Student: The target is the putative RNA binding protein YcfA (HicA-like mRNA interferase family) from Methanomicrobiaceae: MPGRKPVSGETVIKILSKEYGFTVSGRSGSHVRLSKETPAGKVGTVVPLHRELKTGTLRGVLKLAKIDPDDFAQYL

The starting nanobody, numbered sequentially, is: EVQLVESGGGTVQPGGSLRLSCEVSGTISNIYRMGWDRQAPGKQRELVATIDRGGITEYADSVKGRFAISRDKDKNTVYLEMNNLKPEDTAVYYCDVLAALGSPWSSIRSWGQGTQVTVSS

Predicted structure:
């Protein structure tokens, strides 16, 4: 299907920070932990620093971040 | 290097309304999120409302339906409309801004000096 492009971990981190207000809270090897303080509590996720994230990995990142994948896709 | 100027505080009766504003200036290149914290005497500071770059808002349960956060993207200004104010809303309200310093690895969260809101009969 034309139009699908690979998404890197760095790109995901950039979007999470810029558009969703997450900050880097830690790193363990190739995995970067991000968090966001919200009025309802703290939300966190973990992003692998791969040049290409598999679709399932990206969905997992977004699920933990409590982000609608369709909303996220508008910034890709 | 970041300057946050809050305004709009004051004293009102219960059920009243106030509109807070915060203007952000300085050398910060990107603002990722804007929001409002408050701190009542003897209590910890709490985050009451946020708005991200995409316009998504979040509120503390204690203010849902009464407070509305908004921003003017062109002026780096955030507002808090506070309606049906209650004595428990009495606090110093602080502008709360998360901004980039060139990359997502070097962001900074800044607070203003605060503006007093007093709700009393």
């Amino acid at each position: 299907m034309p139009g699908r492009k690979p998404v890197s971990g760095e790109t995901v981190i950039k979007i999470l920070s810029k558009e969703y207000g997450f900050t880097v809270s830690g790193r363990s090897g190739s995995h970067v932990r991000l968090s966001k303080e919200t009025p309802a509590g703290k939300v966190g996720t973990v992003v692998p620093l791969h040049r290409e994230l598999k679709t399932g990995t990206l969905r997992g990142v977004l699920k933990l971040a409590k982000i609608d994948p369709d909303d996220f896709a508008q910034y890709l | 290097e970041v300057q946050l100027v809050e305004s709009g505080g004051g004293t009102v009766q219960p059920g009243g309304s106030l509109r807070l504003s915060c203007e952000v200036s300085g050398t910060i290149s990107n603002i990722y999120r804007m929001g409002w914290d408050r701190q009542a005497p003897g209590k910890q500071r709490e985050l009451v409302a946020t708005i991200d770059r995409g316009g998504i808002t979040e509120y503390a349960d204690s203010v849902k339906g009464r407070f509305a956060i908004s921003r003017d993207k062109d002026k780096n200004t955030v507002y808090l409309e506070m309606n049906n104010l209650k004595p428990e809303d009495t606090a110093v309200y602080y502008c709360d801004v998360l901004a980039a310093l060139g990359s997502p690895w070097s962001s900074i969260r800044s607070w203003g000096q605060g503006t007093q809101v007093t709700v009393s009969s």

Tutor: The structures and binding effects may be plausible, but all are computed rather than measured.

Student: What happens with Y to S at position 32, L to M at 98 and R to N at 109?

Tutor: This mutant is expected to reduce affinity, so the starting sequence remains the working design. There, Y32 in CDR1 rests on target S17 and K18, while in CDR3 L98 covers target G21 and T23 and R109 forms a salt bridge with target E37. Small serine and neutral asparagine probably sacrifice packing and charge pairing, but the mutant's placement is uncertain.

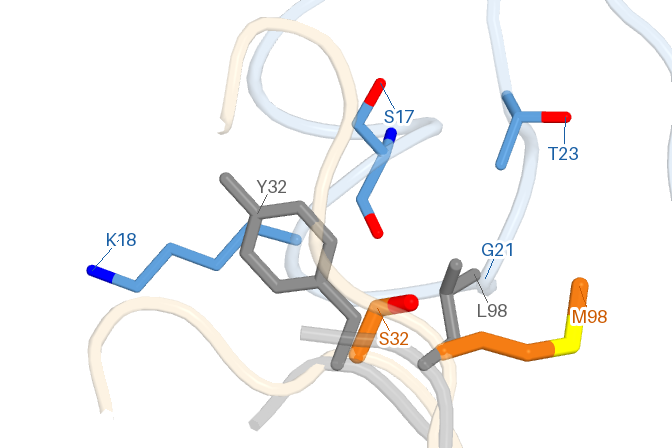
Y32S and L98M overlaid on the earlier pose by target S17, K18, G21 and T23, with old side chains gray, new ones orange and target residues blue. These views use one predicted model apiece and draw its polar contacts as dashes; the discussion ignores those that don't recur across predictions.

Student: And Y to W at position 32, G to A at 54 and I to T at 56?

Tutor: Together they are expected to enhance affinity, and they enter the working design. W32 meets the same target S17 and K18 with a broader ring. In CDR2, A54 grazes target E19 as well as Y75, while position 56 has no lasting contact either way. Added nonpolar surface may help, though no substitution can be credited alone.

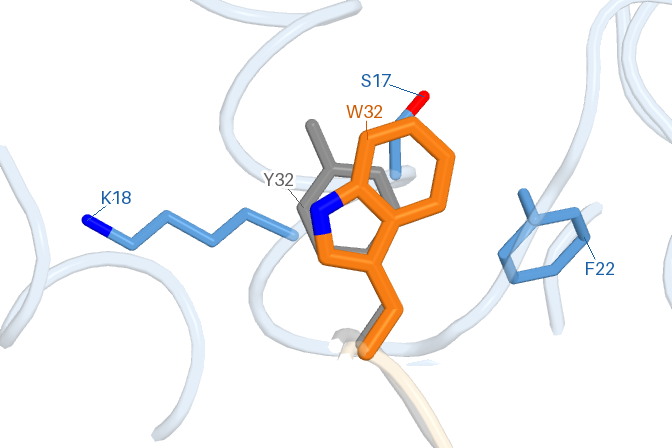
Y32W beside target S17, K18 and F22.

Student: Next, P to D at position 104 and S to T at 107?

Tutor: A large reduction in affinity is expected. In CDR3, P104 now leans on target K14, and S107 skims target T23. Aspartate might pair with lysine, but offers little nonpolar surface and is costly to bury. Without a reliable pose, that remains a guess.

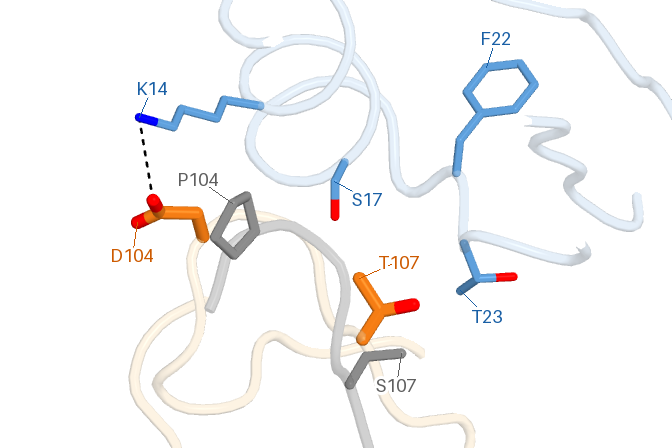
P104D and S107T near target K14, S17, F22 and T23.

Student: What about D to T at position 52?

Tutor: That is expected to enhance affinity, and it is carried forward. D52 in CDR2 only brushes target E19 and Y20, whereas T52 packs against Y20. Threonine probably fits because it removes a negative charge near the glutamate and offers the tyrosine a methyl group.

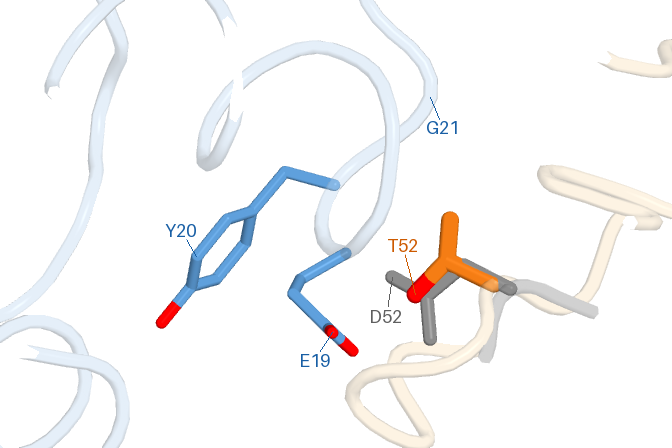
D52T beside target E19, Y20 and G21.

Student: How do R to I at position 53, L to H at 98 and S to D at 107 fare?

Tutor: They are expected to reduce affinity sharply. R53 in CDR2 lies against target K18 and E19, forming a salt bridge with E19 despite the lysine's like charge. Isoleucine cannot make that bridge, and the other substitutions bring polar groups near target T23. No dependable pose emerges to separate these effects.

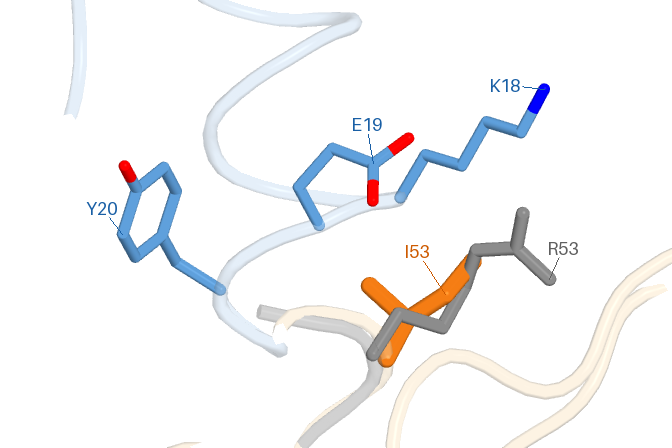
R53I overlaid on the earlier pose by target K18, E19 and Y20.

Student: And R to K at position 109?

Tutor: Affinity is expected to fall. K109 keeps the charge but loses the salt bridge to target E37, and the nanobody's framework L47 also stops packing on E37. Arginine's longer reach and forked tip appear to matter.

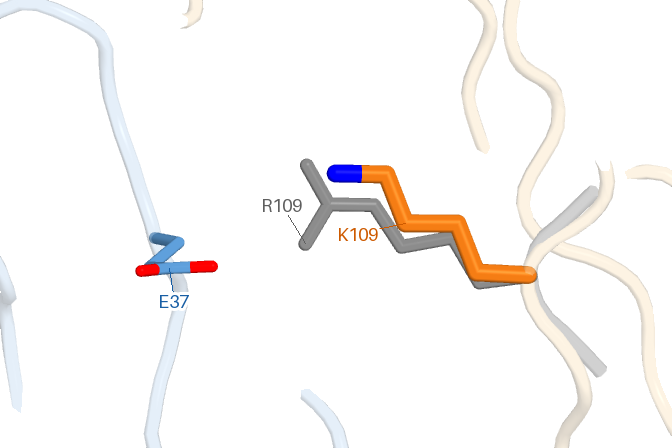
R109K near target E37.

Student: What does E to V at position 58 do?

Tutor: It is expected to reduce affinity greatly. E58 in CDR2 hydrogen-bonds to target T38 and lies against T38 and P39. Valine is shorter and has no side-chain acceptor, which may explain why the mutant cannot be placed with confidence.

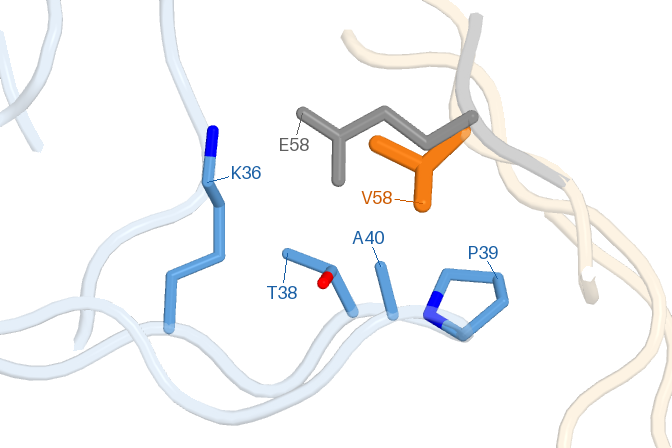
E58V overlaid on the earlier pose by target K36, T38, P39 and A40.

Student: And Y to W at position 59?

Tutor: Affinity is expected to stay about the same, so the working design keeps Y59. Either ring in this CDR2 position only grazes target P39, with tryptophan also brushing A40. Nanobody R53 and A54 gain contacts with target E19, without a clear benefit.

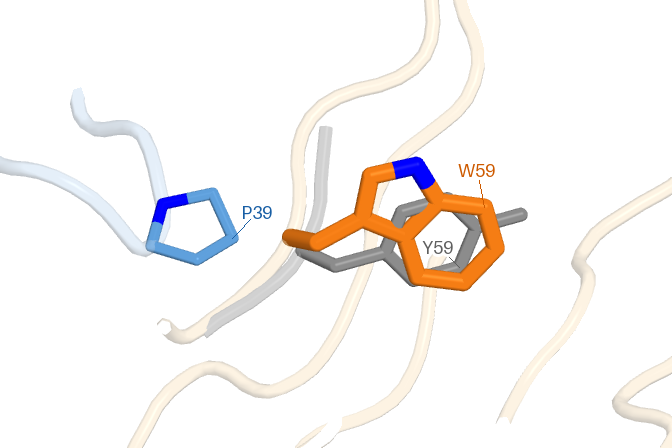
Y59W near target P39.

Student: Next, R to A at position 33 with P to F at 104?

Tutor: The pair is expected to reduce affinity substantially. R33 in CDR1 hydrogen-bonds to the backbone of target E37, which alanine's side chain cannot do. Phenylalanine puts a larger ring where proline meets target K14, but the pose is too uncertain to assign blame.

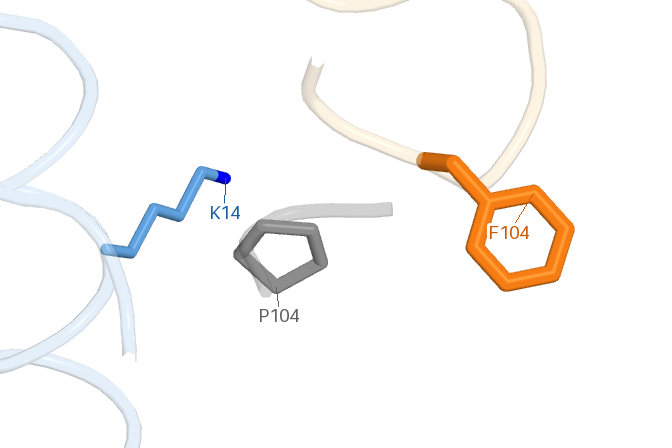
P104F overlaid on the earlier pose by target K14.

Student: What of R to Y at position 33, Y to D at 59 and R to K at 109?

Tutor: Here a steep drop in affinity is expected, with no trustworthy pose. Both arginines that hold target E37 are replaced, and aspartate displaces the ring near target P39. K109 is unfavorable alone, so it probably contributes.

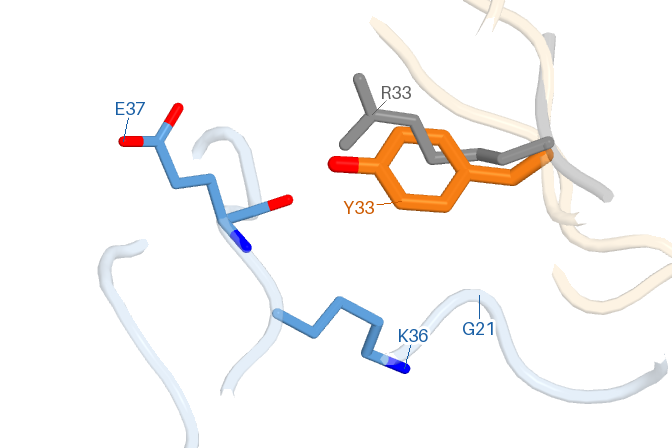
R33Y overlaid on the earlier pose by target G21, K36 and E37.

Student: And T to S at position 50 with E to G at 58?

Tutor: These are expected to reduce affinity. The nanobody adopts a different pose, in which neither CDR2 position keeps a stable contact. T50 only skims target P39 in the working design, so losing E58's hydrogen bond and packing seems the likelier cause.

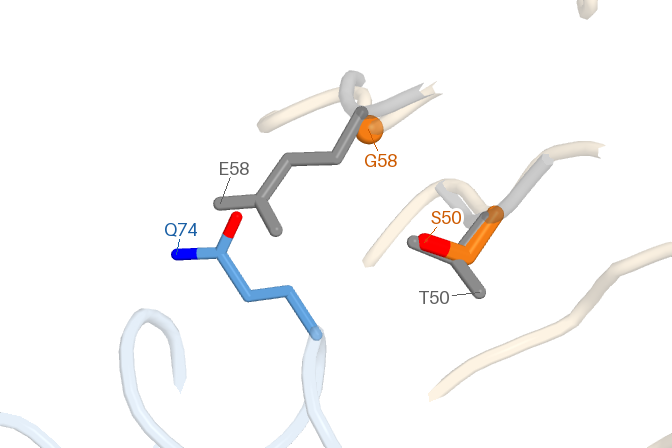
E58G and T50S near target Q74, with the old binder overlaid on the new pose.

Student: How about W to R at position 32, R to Y at 33 and Y to R at 59?

Tutor: Affinity is expected to be much reduced. R32 keeps target S17 but loses K18, perhaps through charge repulsion. Y33 merely brushes target G21 and E37, without the backbone hydrogen bond, and R59 still only grazes target P39. In CDR3, W105 also loses its packing on target L49.

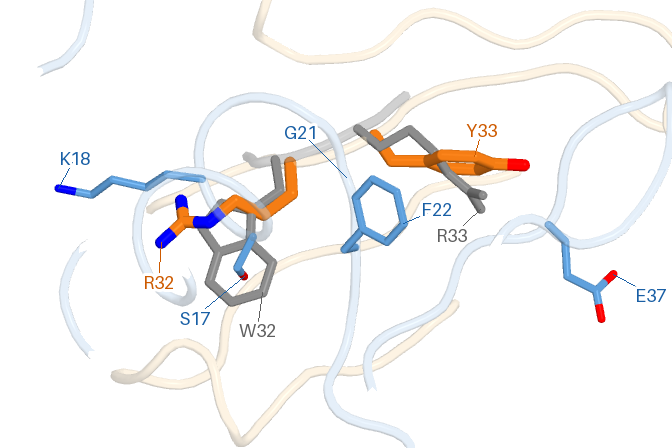
W32R and R33Y beside target S17, K18, G21, F22 and E37.

Student: And W to F at position 32 with S to E at 107?

Tutor: This mutant is expected to reduce affinity severely. Phenylalanine offers target S17 and K18 a smaller ring, while glutamate adds charge near target T23. The pose is unreliable, and the old contacts do not explain so large a loss.

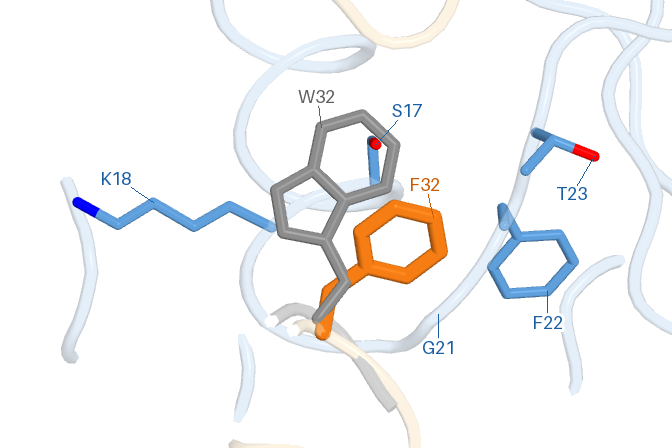
W32F beside target S17, K18, G21, F22 and T23.

Student: What happens with R to Y at position 53?

Tutor: A major loss of affinity is expected, with no convincing placement. Tyrosine removes the like charge beside target K18, but also the salt bridge to target E19. That bridge apparently outweighs the repulsion.

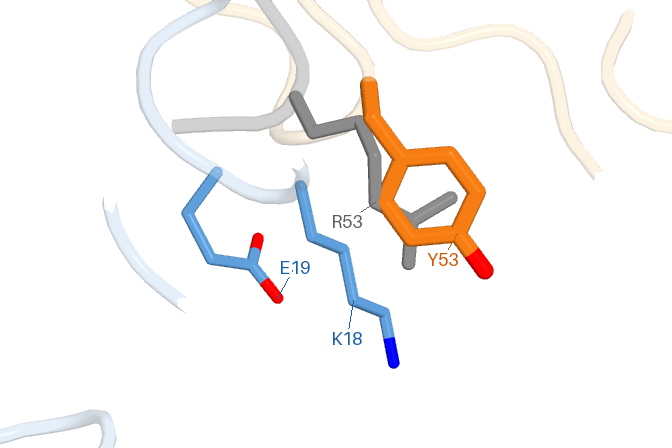
R53Y beside target K18 and E19.

Student: And L to F at position 98 with P to K at 104?

Tutor: They are expected to reduce affinity considerably. Phenylalanine may crowd target G21 and T23, where leucine fits, and lysine brings a like charge to target K14. Neither idea can be checked without a settled pose.

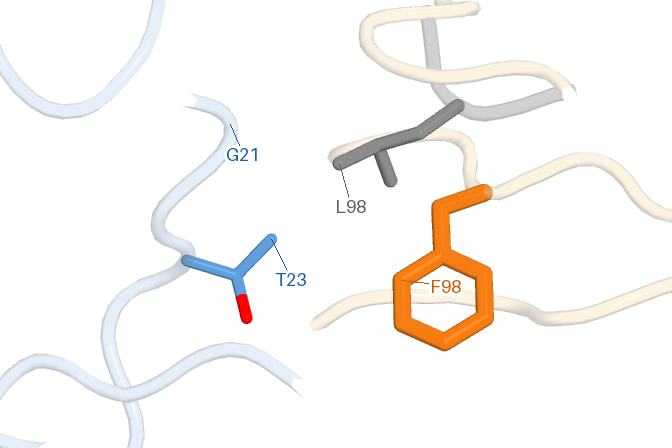
L98F beside target G21 and T23.

Student: What about S to N at position 103 with P to F at 104?

Tutor: These are expected to enhance affinity greatly, and both join the working design. Position 103 makes no lasting contact before or after. Where proline meets only target K14, F104 spreads over E10, I13 and K14 on the helix. Its ring probably suits the isoleucine and the nonpolar stems of the charged residues, though N103 could help shape the loop. This also casts suspicion on A33 in the earlier F104 mutant.

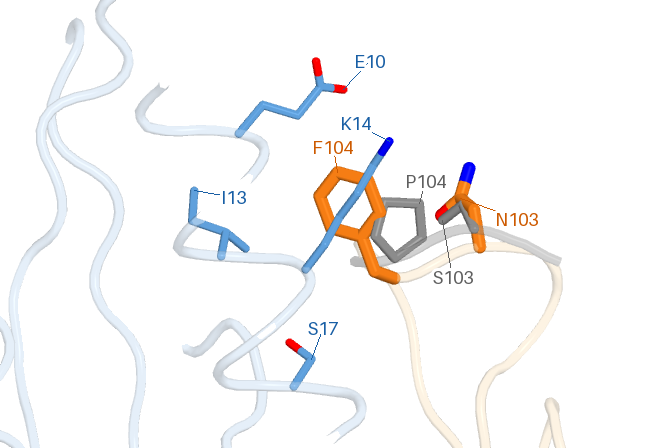
P104F and S103N near target E10, I13, K14 and S17.

Student: And R to A at position 33 with S to T at 106?

Tutor: Affinity is expected to drop heavily, and the pose becomes uncertain. S106 in CDR3 has no stable contact to lose, which points to R33's hydrogen bond with target E37. Every mutant replacing R33 fares poorly, although none changes it alone.

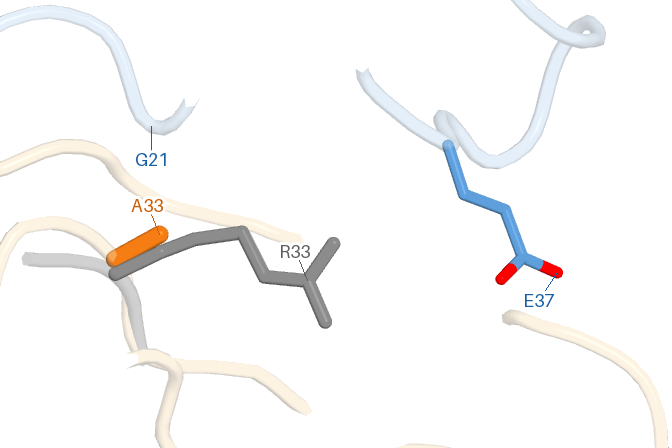
R33A overlaid on the earlier pose by target G21 and E37.

Student: Which design comes out best overall?

Tutor: The one carrying W32, T52, A54, T56, N103 and F104. It has a confidently modelled interface and is expected to enhance affinity greatly over the start.

Its sequence is: EVQLVESGGGTVQPGGSLRLSCEVSGTISNIWRMGWDRQAPGKQRELVATITRAGTTEYADSVKGRFAISRDKDKNTVYLEMNNLKPEDTAVYYCDVLAALGNFWSSIRSWGQGTQVTVSS

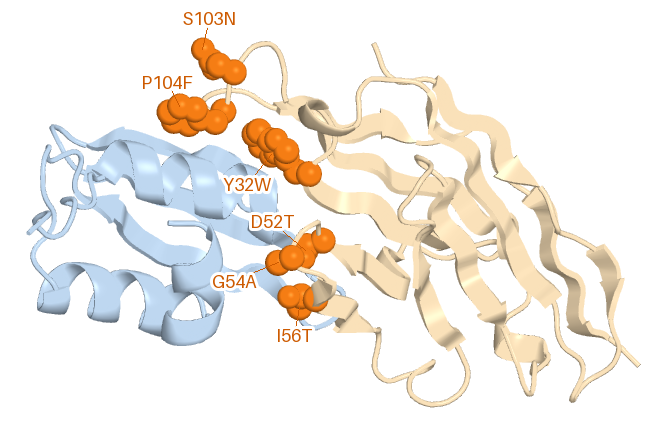
The final complex, with the target pale blue, the nanobody pale orange and side chains differing from the start as orange spheres.

Student: So what does this target want from a binder?

Tutor: The predictions favor aromatic packing along its helix, with nanobody W32 on target S17 and K18, and F104 on target E10, I13 and K14. Nanobody W105 covers target I13, V24, V32 and L49, and L98 fits over target G21 and T23. Small, neutral residues suit nanobody positions 52 and 54, where both hydrogen-bond to the backbone of target E19 and pack on Y20.

They also favor specific polar partners: nanobody R53 for target E19, R33 and R109 for target E37, and E58 for target T38, with framework L47 packed against target E37 to P39. Avoid replacing those polar residues, even R109 with lysine. Charge at nanobody positions 32, 52, 104 or 107 also looks unfavorable, though only position 52 is tested alone.